Engineer: Which surface does this antibody Fv cover on its target, a Bacteroidota restriction endonuclease?

The target sequence is MKNPKWHRTEIILALELYFDSNRGSIDAKNPKIIELSEVLNALPLFMDRPDTEKFRNPNGVSLKLSNFLAIDPTHNGRGMSSYSKLDKEIFEEFVDDKRRLKEMANHIKQSIKTL

The starting heavy and light chains are VH: EVQLQESGPSLVKPSQTLSLTCSVTGDSVANRGWSWIRKFPGNKLEYMGYIARNGATYYHPSLKSRISITRDTSKNQYYLQLNSVTTEDTATYYCASITLDVWGAGTTVTVSS VL: DIVLTQSPATLSVTPGDSVSLSCRASQSVLNFLHWYQQKSHESPRLLIKYATTSVSGIPSRFSGSGSGTDFTLSINSVETEDFGMYFCQQDISYPFTFGGGTKLEIK

Co-folded model of the target and the binder:
């Protein structure tokens, strides 16, 4: 059973980390990637998670950030990662609007605290 | 203070192309993203699409085959083009910032033979 | 598509009454729910963003509550200038959608 495709809010959160100047390396042991994995698991978006151990785990988050590397023209087209149409759409929405990206990401995180 | 004003025809015949202009004052059209929204008779609002700051566009799936949103930074304007209109495209059309916090006054377009 | 259902469709009140307008989403929108007012012959005006956040320049009698799927716009002591249409809007998922509106009218 495959876990659900990434939701727009999940992609926004991952993209905010991708552009964070203090992000660090894109790998599953990066503390910021681990922290994002925890935030994504706390979102009240997917009540059914066929594979809870792999649902947005640090490896899955690292793969999502690698998708943005493939989309991002400033990284010289690193590899041909498999990314979704929605990944590209959201990247294009925010790449030149990072202040709004951060604002929306903060509101998504705030929604977890009010639950 | 950013201000938006729609302009264009008030009457368009079926099968023609509806073309509207949004004039932007108080900011450059290149400095943010911009949207088109329409309100049908009966007060139903539809988000039609946007042009992002980087020029990328998003369109409502039901309109994707016939809609185009473009901009012209030298005129400080952005545009809606809706091809092959029918009477069901009769609406008041609004331009707005991408965050929908600034709206134009609206322009009513009737599609009628 | 996320459907936003507003109720009631029409609300008839006397100035001074306090009222609540409902918006229900077909699936969770978190707090990505915004409220607009549209008076006759005017453009929409943003009242509340992110379910509960007040917008600068909007009278304090307007407030928002709720999260997830159930949202309320409250108007404490309606004034004559408040009559008109009220819409909720979500921007959590494409396509972005509006509710059908509630007409606030004088009794």
């Amino acid at each position: 059973m495959k876990n659900p495709k990434w939701h727009r809010t999940e992609i926004i959160l991952a993209l905010e980390l991708y552009f964070d100047s203090n992000r660090g390396s894109i790998d599953a042991k990066n503390p910021k990637i681990i922290e994002l994995s925890e935030v994504l698991n706390a979102l009240p978006l997917f009540m059914d998670r066929p594979d809870t151990e792999k649902f947005r785990n640090p490896n899955g988050v690292s793969l999502k950030l690698s998708n943005f590397l493939a989309i991002d023209p400033t990284h010289n087209g690193r590899g041909m990662s498999s990314y979704s149409k929605l990944d590209k759409e959201i990247f294009e929405e925010f790449v030149d609007d990072k202040r709004r990206l951060k604002e929306m990401a903060n509101h998504i995180k705030q929604s977890i605290k009010t639950l | 203070e950013v201000q938006l004003q729609e302009s264009g025809p008030s009457l368009v015949k079926p099968s023609q192309t509806l073309s509207l202009t949004c004039s932007v004052t108080g900011d450059s059209v290149a400095n943010r993203g911009w949207s088109w929204i329409r309100k049908f008779p009966g007060n139903k609002l539809e988000y039609m699409g946007y042009i992002a700051r980087n020029g990328a566009t998003y369109y409502h799936p039901s309109l994707k085959s016939r809609i185009s949103i473009t901009r012209d930074t030298s005129k400080n304007q952005y545009y809606l083009q809706l091809n092959s209109v029918t009477t069901e495209d009769t609406a008041t059309y609004y331009c707005a910032s991408i965050t929908l916090d600034v709206w134009g006054a609206g322009t009513t377009v009737t599609v009628s033979s | 598509d996320i459907v936003l259902t507003q109720s009631p469709a029409t609300l008839s009140v006397t100035p001074g009454d306090s009222v609540s307008l409902s918006c229900r989403a077909s699936q969770s929108v978190l707090n990505f729910l915004h409220w607009y007012q549209q008076k006759s012959h005017e453009s929409p005006r943003l009242l509340i963003k992110y379910a509960t956040t007040s917008v600068s320049g909007i009278p304090s009698r307007f407030s928002g509550s709720g999260s997830g799927t159930d949202f309320t716009l409250s108007i404490n002591s309606v004034e004559t200038e408040d009559f008109g249409m009220y819409f909720c809007q979500q921007d959590i998922s494409y396509p972005f959608t509006f509710g059908g509106g509630t007409k606030l009218e004088i009794k």

Analyst: A largely helical patch. The heavy chain lies over target E92 to R100, while the light chain reaches H7 to T9, the P44 and L45 loop, and the helix bearing H107. Numbering is sequential along each chain, not an antibody scheme. All structures and outcomes here are computed, not measured.

Engineer: Does the first trial, light-chain I92V+Y94R, improve binding?

Analyst: No, predicted binding is about the same, so the parent sequence stays. In CDR-L3, V92 only grazes target H7 and T9, where isoleucine packs. R94 trades tyrosine's hydrogen bonds to target R8 and E93 for salt bridges with E89 and E93, but sits near positively charged R8. Gains and losses may cancel.

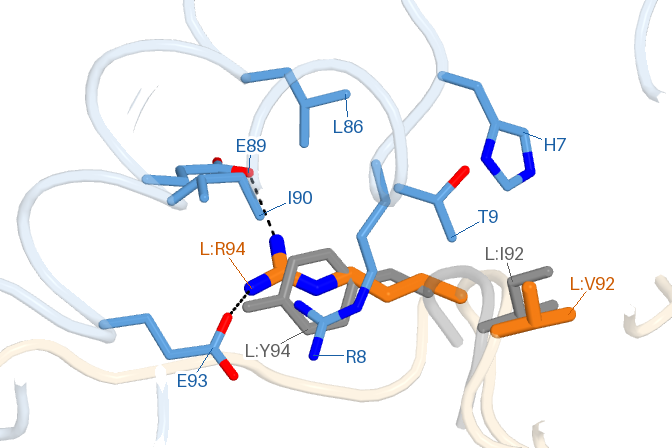
Light-chain I92V+Y94R by target H7, R8, T9, E89 and E93, with old side chains gray, new ones orange and target residues blue. Only one of the repeated predictions is pictured each time, with dashes for its possible hydrogen bonds; the text goes by what most predictions agree on, which may be fewer bonds.

Engineer: Is light-chain D91A+I92F worse than the parent sequence?

Analyst: Yes, far worse in the prediction, with no reliable placement of the antibody. In the parent, D91 skims target R8 and M104. Phenylalanine may crowd target H7 and T9, or the lost aspartate may matter.

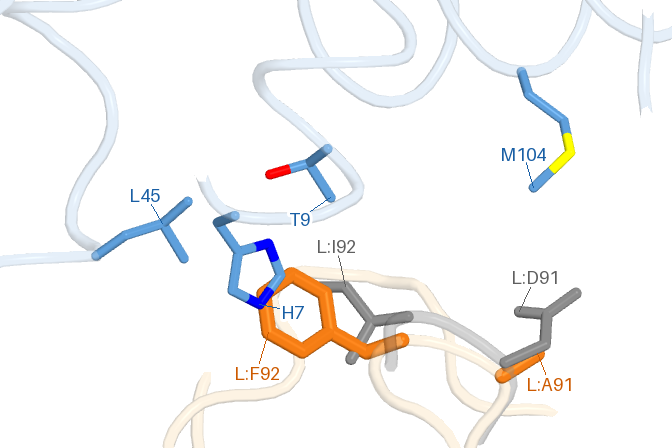
Light-chain D91A+I92F overlaid on the parent pose, by target H7, T9, L45 and M104.

Engineer: What's the verdict on light-chain Y50G?

Analyst: Very unfavourable: predicted binding is much weaker and the pose uncertain. This CDR-L2 tyrosine rests against target H107, and glycine has no side chain to replace that ring, which probably explains the loss.

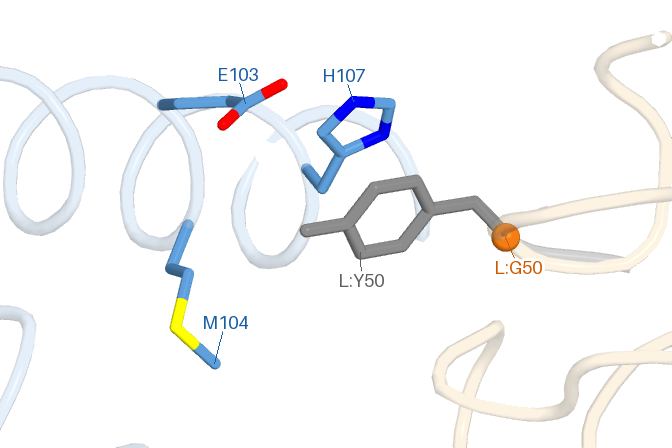
Light-chain Y50G overlaid on the parent pose, near target E103, M104 and H107.

Engineer: Is heavy-chain T99E + light-chain S93Y a stronger binder?

Analyst: No, it is predicted to be far weaker, without a dependable pose. The parent's heavy-chain T99 brushes target R100, and its light-chain S93 hydrogen-bonds to target H7. Tyrosine may be too large to keep that bond, though either mutation could be responsible.

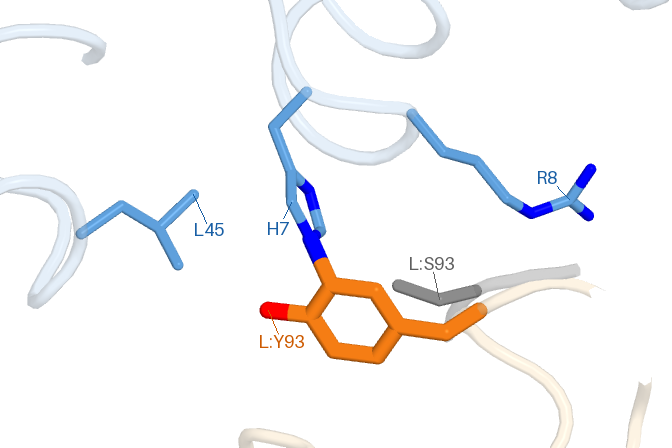
Light-chain S93Y near target H7, R8 and L45.

Engineer: How would light-chain F96D change engagement with the target?

Analyst: It sharply weakens modelled engagement, leaving no trustworthy pose. F96, in CDR-L3, lies against target R8. Aspartate looks complementary to arginine, but the site seems to prefer a broad ring to a short, charged side chain.

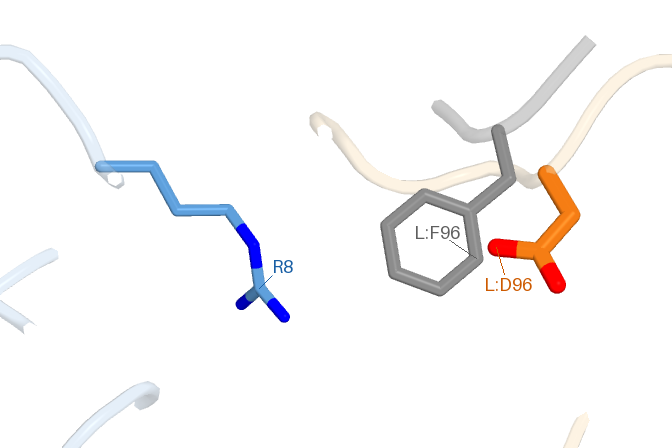
Light-chain F96D beside target R8.

Engineer: Is heavy-chain A56K an improvement?

Analyst: No, a large predicted regression, with the docking unresolved. This CDR-H2 alanine sits against target E92. Lysine could in principle pair with that glutamate, but its length may fit poorly here.

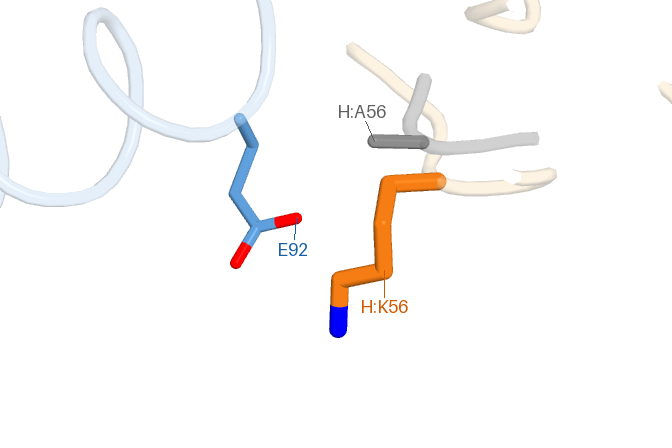
Heavy-chain A56K beside target E92.

Engineer: Does heavy-chain Y50H+A56W bind less well?

Analyst: Yes, it is predicted to be worse. W56 keeps contact with target E92 and reaches K88, but H50 loses tyrosine's packing against target E93. The new contact may not repay the lost one.

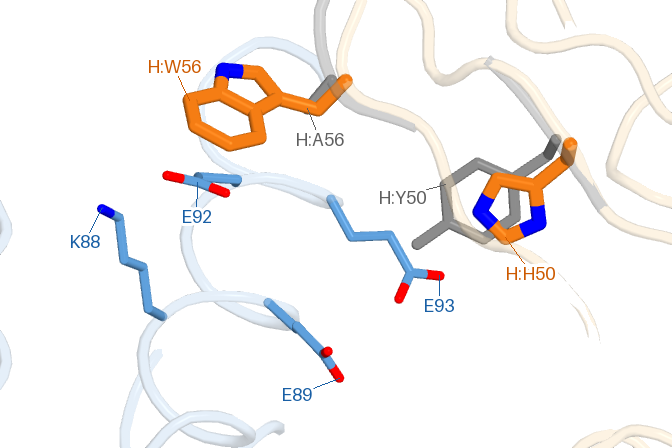
Heavy-chain Y50H+A56W with target K88, E89, E92 and E93.

Engineer: What's the verdict on heavy-chain I98P + light-chain Y50R?

Analyst: Strongly unfavourable in the model, which finds no convincing pose. The pair replaces both the CDR-H3 isoleucine against target R100 and the ring against target H107. Proline may also distort the loop, but the effects can't be separated.

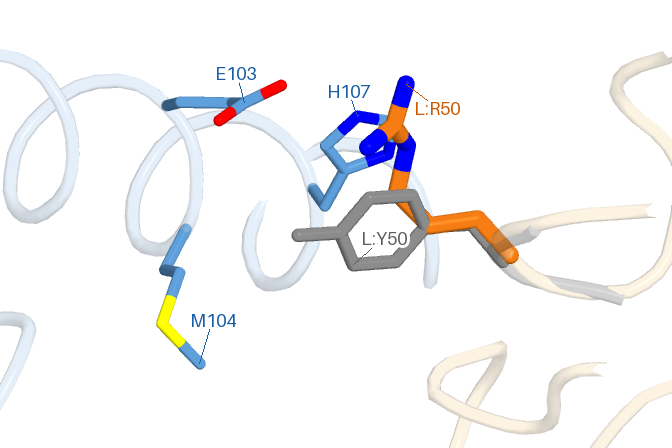
Light-chain Y50R overlaid on the parent pose, near target E103, M104 and H107.

Engineer: Is light-chain F32Y+D91S stronger than the parent sequence?

Analyst: No, far weaker as computed, and its placement is unreliable. F32, in CDR-L1, nestles among target M104, H107 and I108, a mostly nonpolar patch that may resist an added hydroxyl. Losing light-chain D91 is another possible cause.

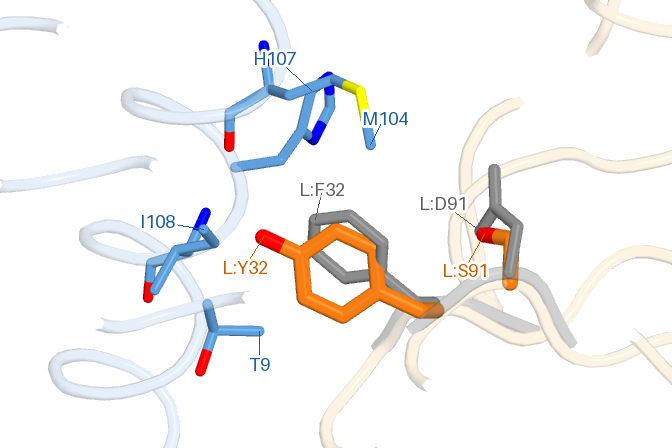
Light-chain F32Y+D91S overlaid on the parent pose, by target T9, M104, H107 and I108.

Engineer: How would heavy-chain R53N affect engagement?

Analyst: Predicted engagement drops steeply, and no clear pose emerges. R53, in CDR-H2, lies along target D96 and hydrogen-bonds to its backbone. Asparagine probably lacks the reach, and it gives up a positive charge beside an acidic loop.

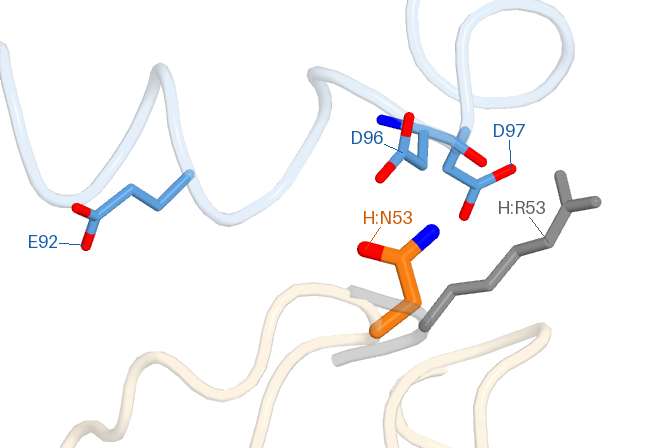
Heavy-chain R53N near target E92, D96 and D97.

Engineer: Does light-chain S28E+T53E improve binding?

Analyst: Yes, a predicted improvement, and it becomes the parent sequence. The serine only skims target P44, whereas E28 in CDR-L1 packs against P44 and L45. In CDR-L2, E53 turns a glancing touch on target H107 into packing and a hydrogen bond. Longer side chains seem to close both gaps, though neither is tested alone.

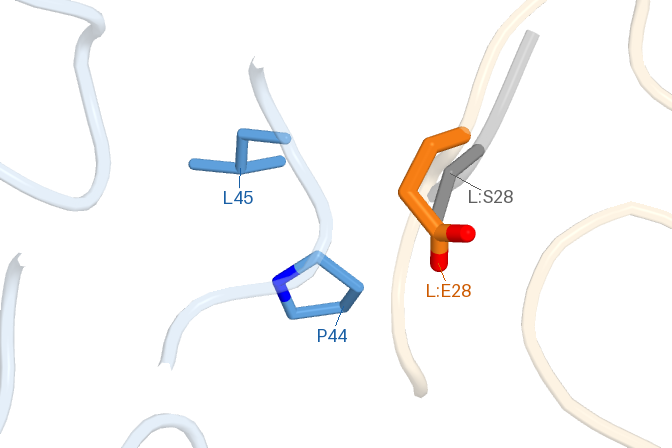
Light-chain S28E beside target P44 and L45.

Engineer: Is heavy-chain N54R + light-chain Y50L worse than this parent?

Analyst: Yes, modelled binding is worse. Heavy-chain R54 keeps asparagine's contact with target V95 and adds a salt bridge to D96, but neighbouring R53 loses its hydrogen bond to that residue's backbone. Light-chain L50 still meets target H107, yet light-chain F32 and E53 stop packing there. These losses may outweigh the salt bridge.

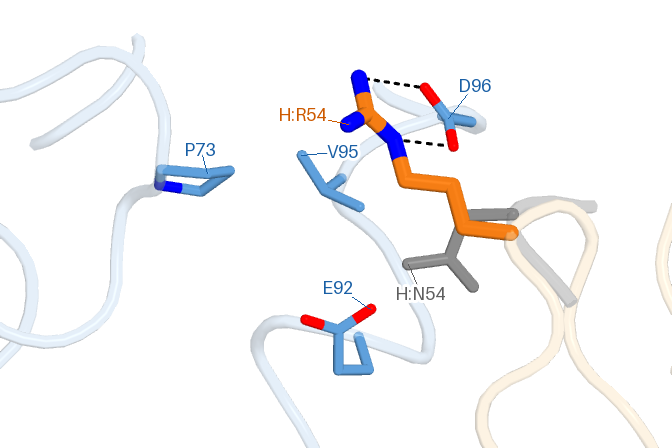
Heavy-chain N54R near target E92, V95 and D96.

Engineer: What's the verdict on light-chain Y50K+F96L?

Analyst: Unfavourable, with far weaker predicted binding and no settled pose. The rings against target H107 and R8 both go, and flexible chains probably substitute poorly for their flat faces.

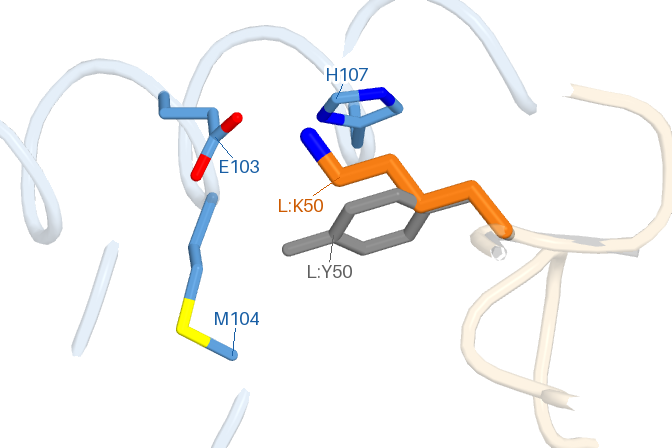
Light-chain Y50K overlaid on the parent pose, near target E103, M104 and H107.

Engineer: Is light-chain L30V+Y50M a stronger binder?

Analyst: No, it is expected to be much weaker, with the docking in doubt. The parent's L30, in CDR-L1, touches target P44, L45 and S111, which shorter valine may not span. Methionine also removes the ring at target H107, so the blame is unclear.

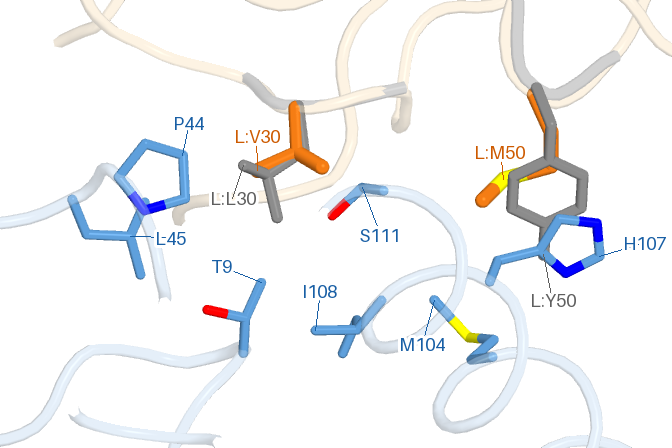
Light-chain L30V+Y50M overlaid on the parent pose, by target P44, L45, H107 and S111.

Engineer: How would light-chain I92A change engagement?

Analyst: It strengthens predicted engagement and joins the parent sequence. Alanine gives up isoleucine's packing on target H7 and T9, but light-chain L30 now reaches T9. Less bulk may let the neighbouring loop settle closer. Valine shows no such gain earlier, though it is larger and comes with a second mutation.

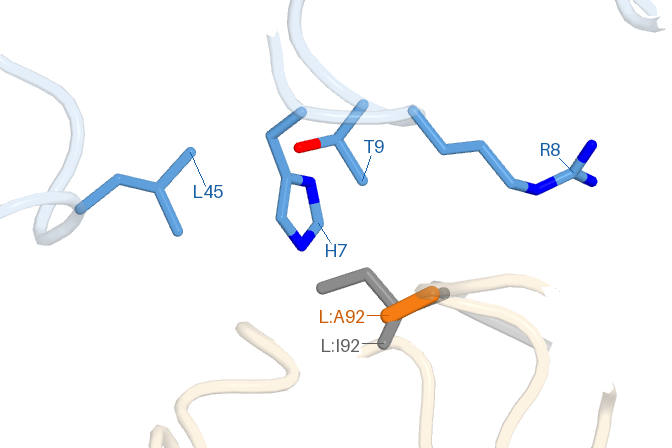
Light-chain I92A near target H7, R8, T9 and L45.

Engineer: Is heavy-chain Y50D + light-chain E28Y an improvement?

Analyst: No, a predicted regression. Heavy-chain D50 loses the contact with target E93, whose charge it may repel, and light-chain Y28 keeps target P44 but loses L45. Light-chain F32 gains target T9, while heavy-chain I98 comes off target R100.

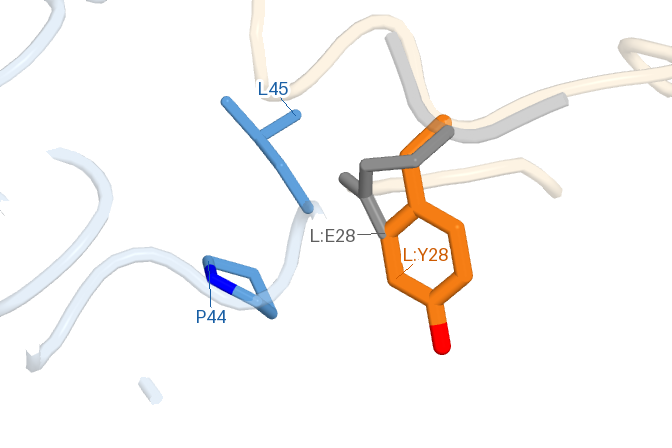
Light-chain E28Y beside target P44 and L45.

Engineer: Is light-chain F32L+Y94R worse than the parent sequence?

Analyst: No, it is predicted to be better, and both mutations carry forward. L32 loses target H107 but keeps the nonpolar M104 and I108. R94 again swaps tyrosine's hydrogen bonds and packing for salt bridges to target E89 and E93, despite nearby R8. Heavy-chain Y50 gains a hydrogen bond to E93, and heavy-chain A52 packs there too. Since Y94R with I92V is neutral, the benefit may depend on context or come from the leucine.

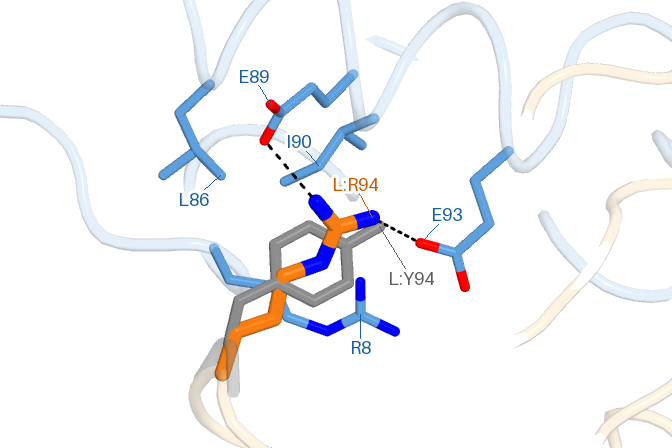
Light-chain Y94R with target R8, L86, E89 and E93.

Engineer: What's the verdict on heavy-chain T99Q?

Analyst: Very unfavourable, with much weaker predicted binding. In the parent, this CDR-H3 threonine now packs against target R100. Glutamine instead hydrogen-bonds to the backbone of target D96, in a different pose. The longer side chain may not fit the original arrangement.

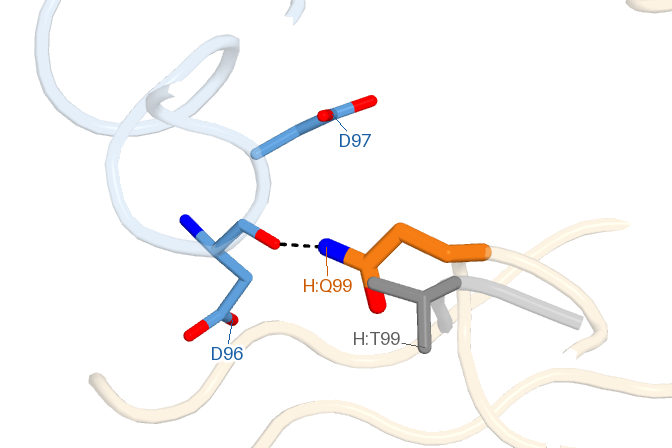
Heavy-chain T99Q near target D96 and D97, with the parent overlaid on the variant's pose.

Engineer: Which design comes out best overall?

Analyst: The one with light-chain S28E+F32L+T53E+I92A+Y94R and an unchanged heavy chain. Its predicted binding is far better than the starting design's, and its interface is modelled with confidence.

Its sequences are VH: EVQLQESGPSLVKPSQTLSLTCSVTGDSVANRGWSWIRKFPGNKLEYMGYIARNGATYYHPSLKSRISITRDTSKNQYYLQLNSVTTEDTATYYCASITLDVWGAGTTVTVSS VL: DIVLTQSPATLSVTPGDSVSLSCRASQEVLNLLHWYQQKSHESPRLLIKYATESVSGIPSRFSGSGSGTDFTLSINSVETEDFGMYFCQQDASRPFTFGGGTKLEIK

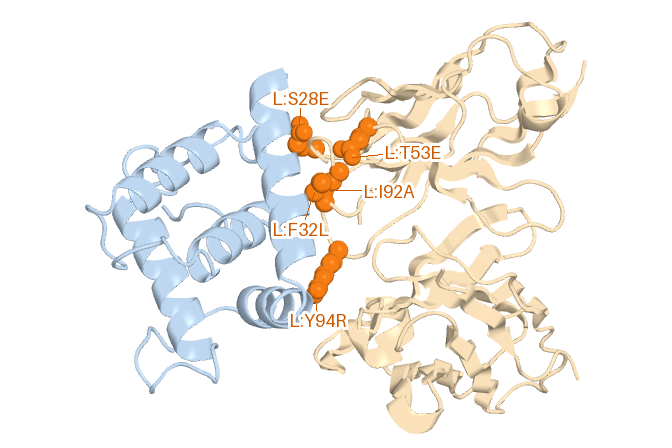
The final complex, with the target pale blue, the antibody pale orange and the mutated side chains as orange spheres.

Engineer: So what does this target want from a binder?

Analyst: On the light chain, the predictions favour aromatic Y50 against target H107 and F96 against R8, with leucines at 30 and 32 covering nonpolar patches. They favour a small residue at 92, alongside S93 bonding to target H7. Glutamates at 28 and 53 help as a pair, and R94 facing target E89 and E93 helps together with L32.

On the heavy chain, they favour keeping R53 at target D96, Y50 at E93, small A56 at E92, and I98 and compact T99 at R100, though some of that evidence comes from paired mutations.

They disfavour stripping those aromatic rings, lengthening heavy-chain 56 or 99, and adding a charge merely because its opposite lies nearby. Charge seems to help only where the side chain also fits.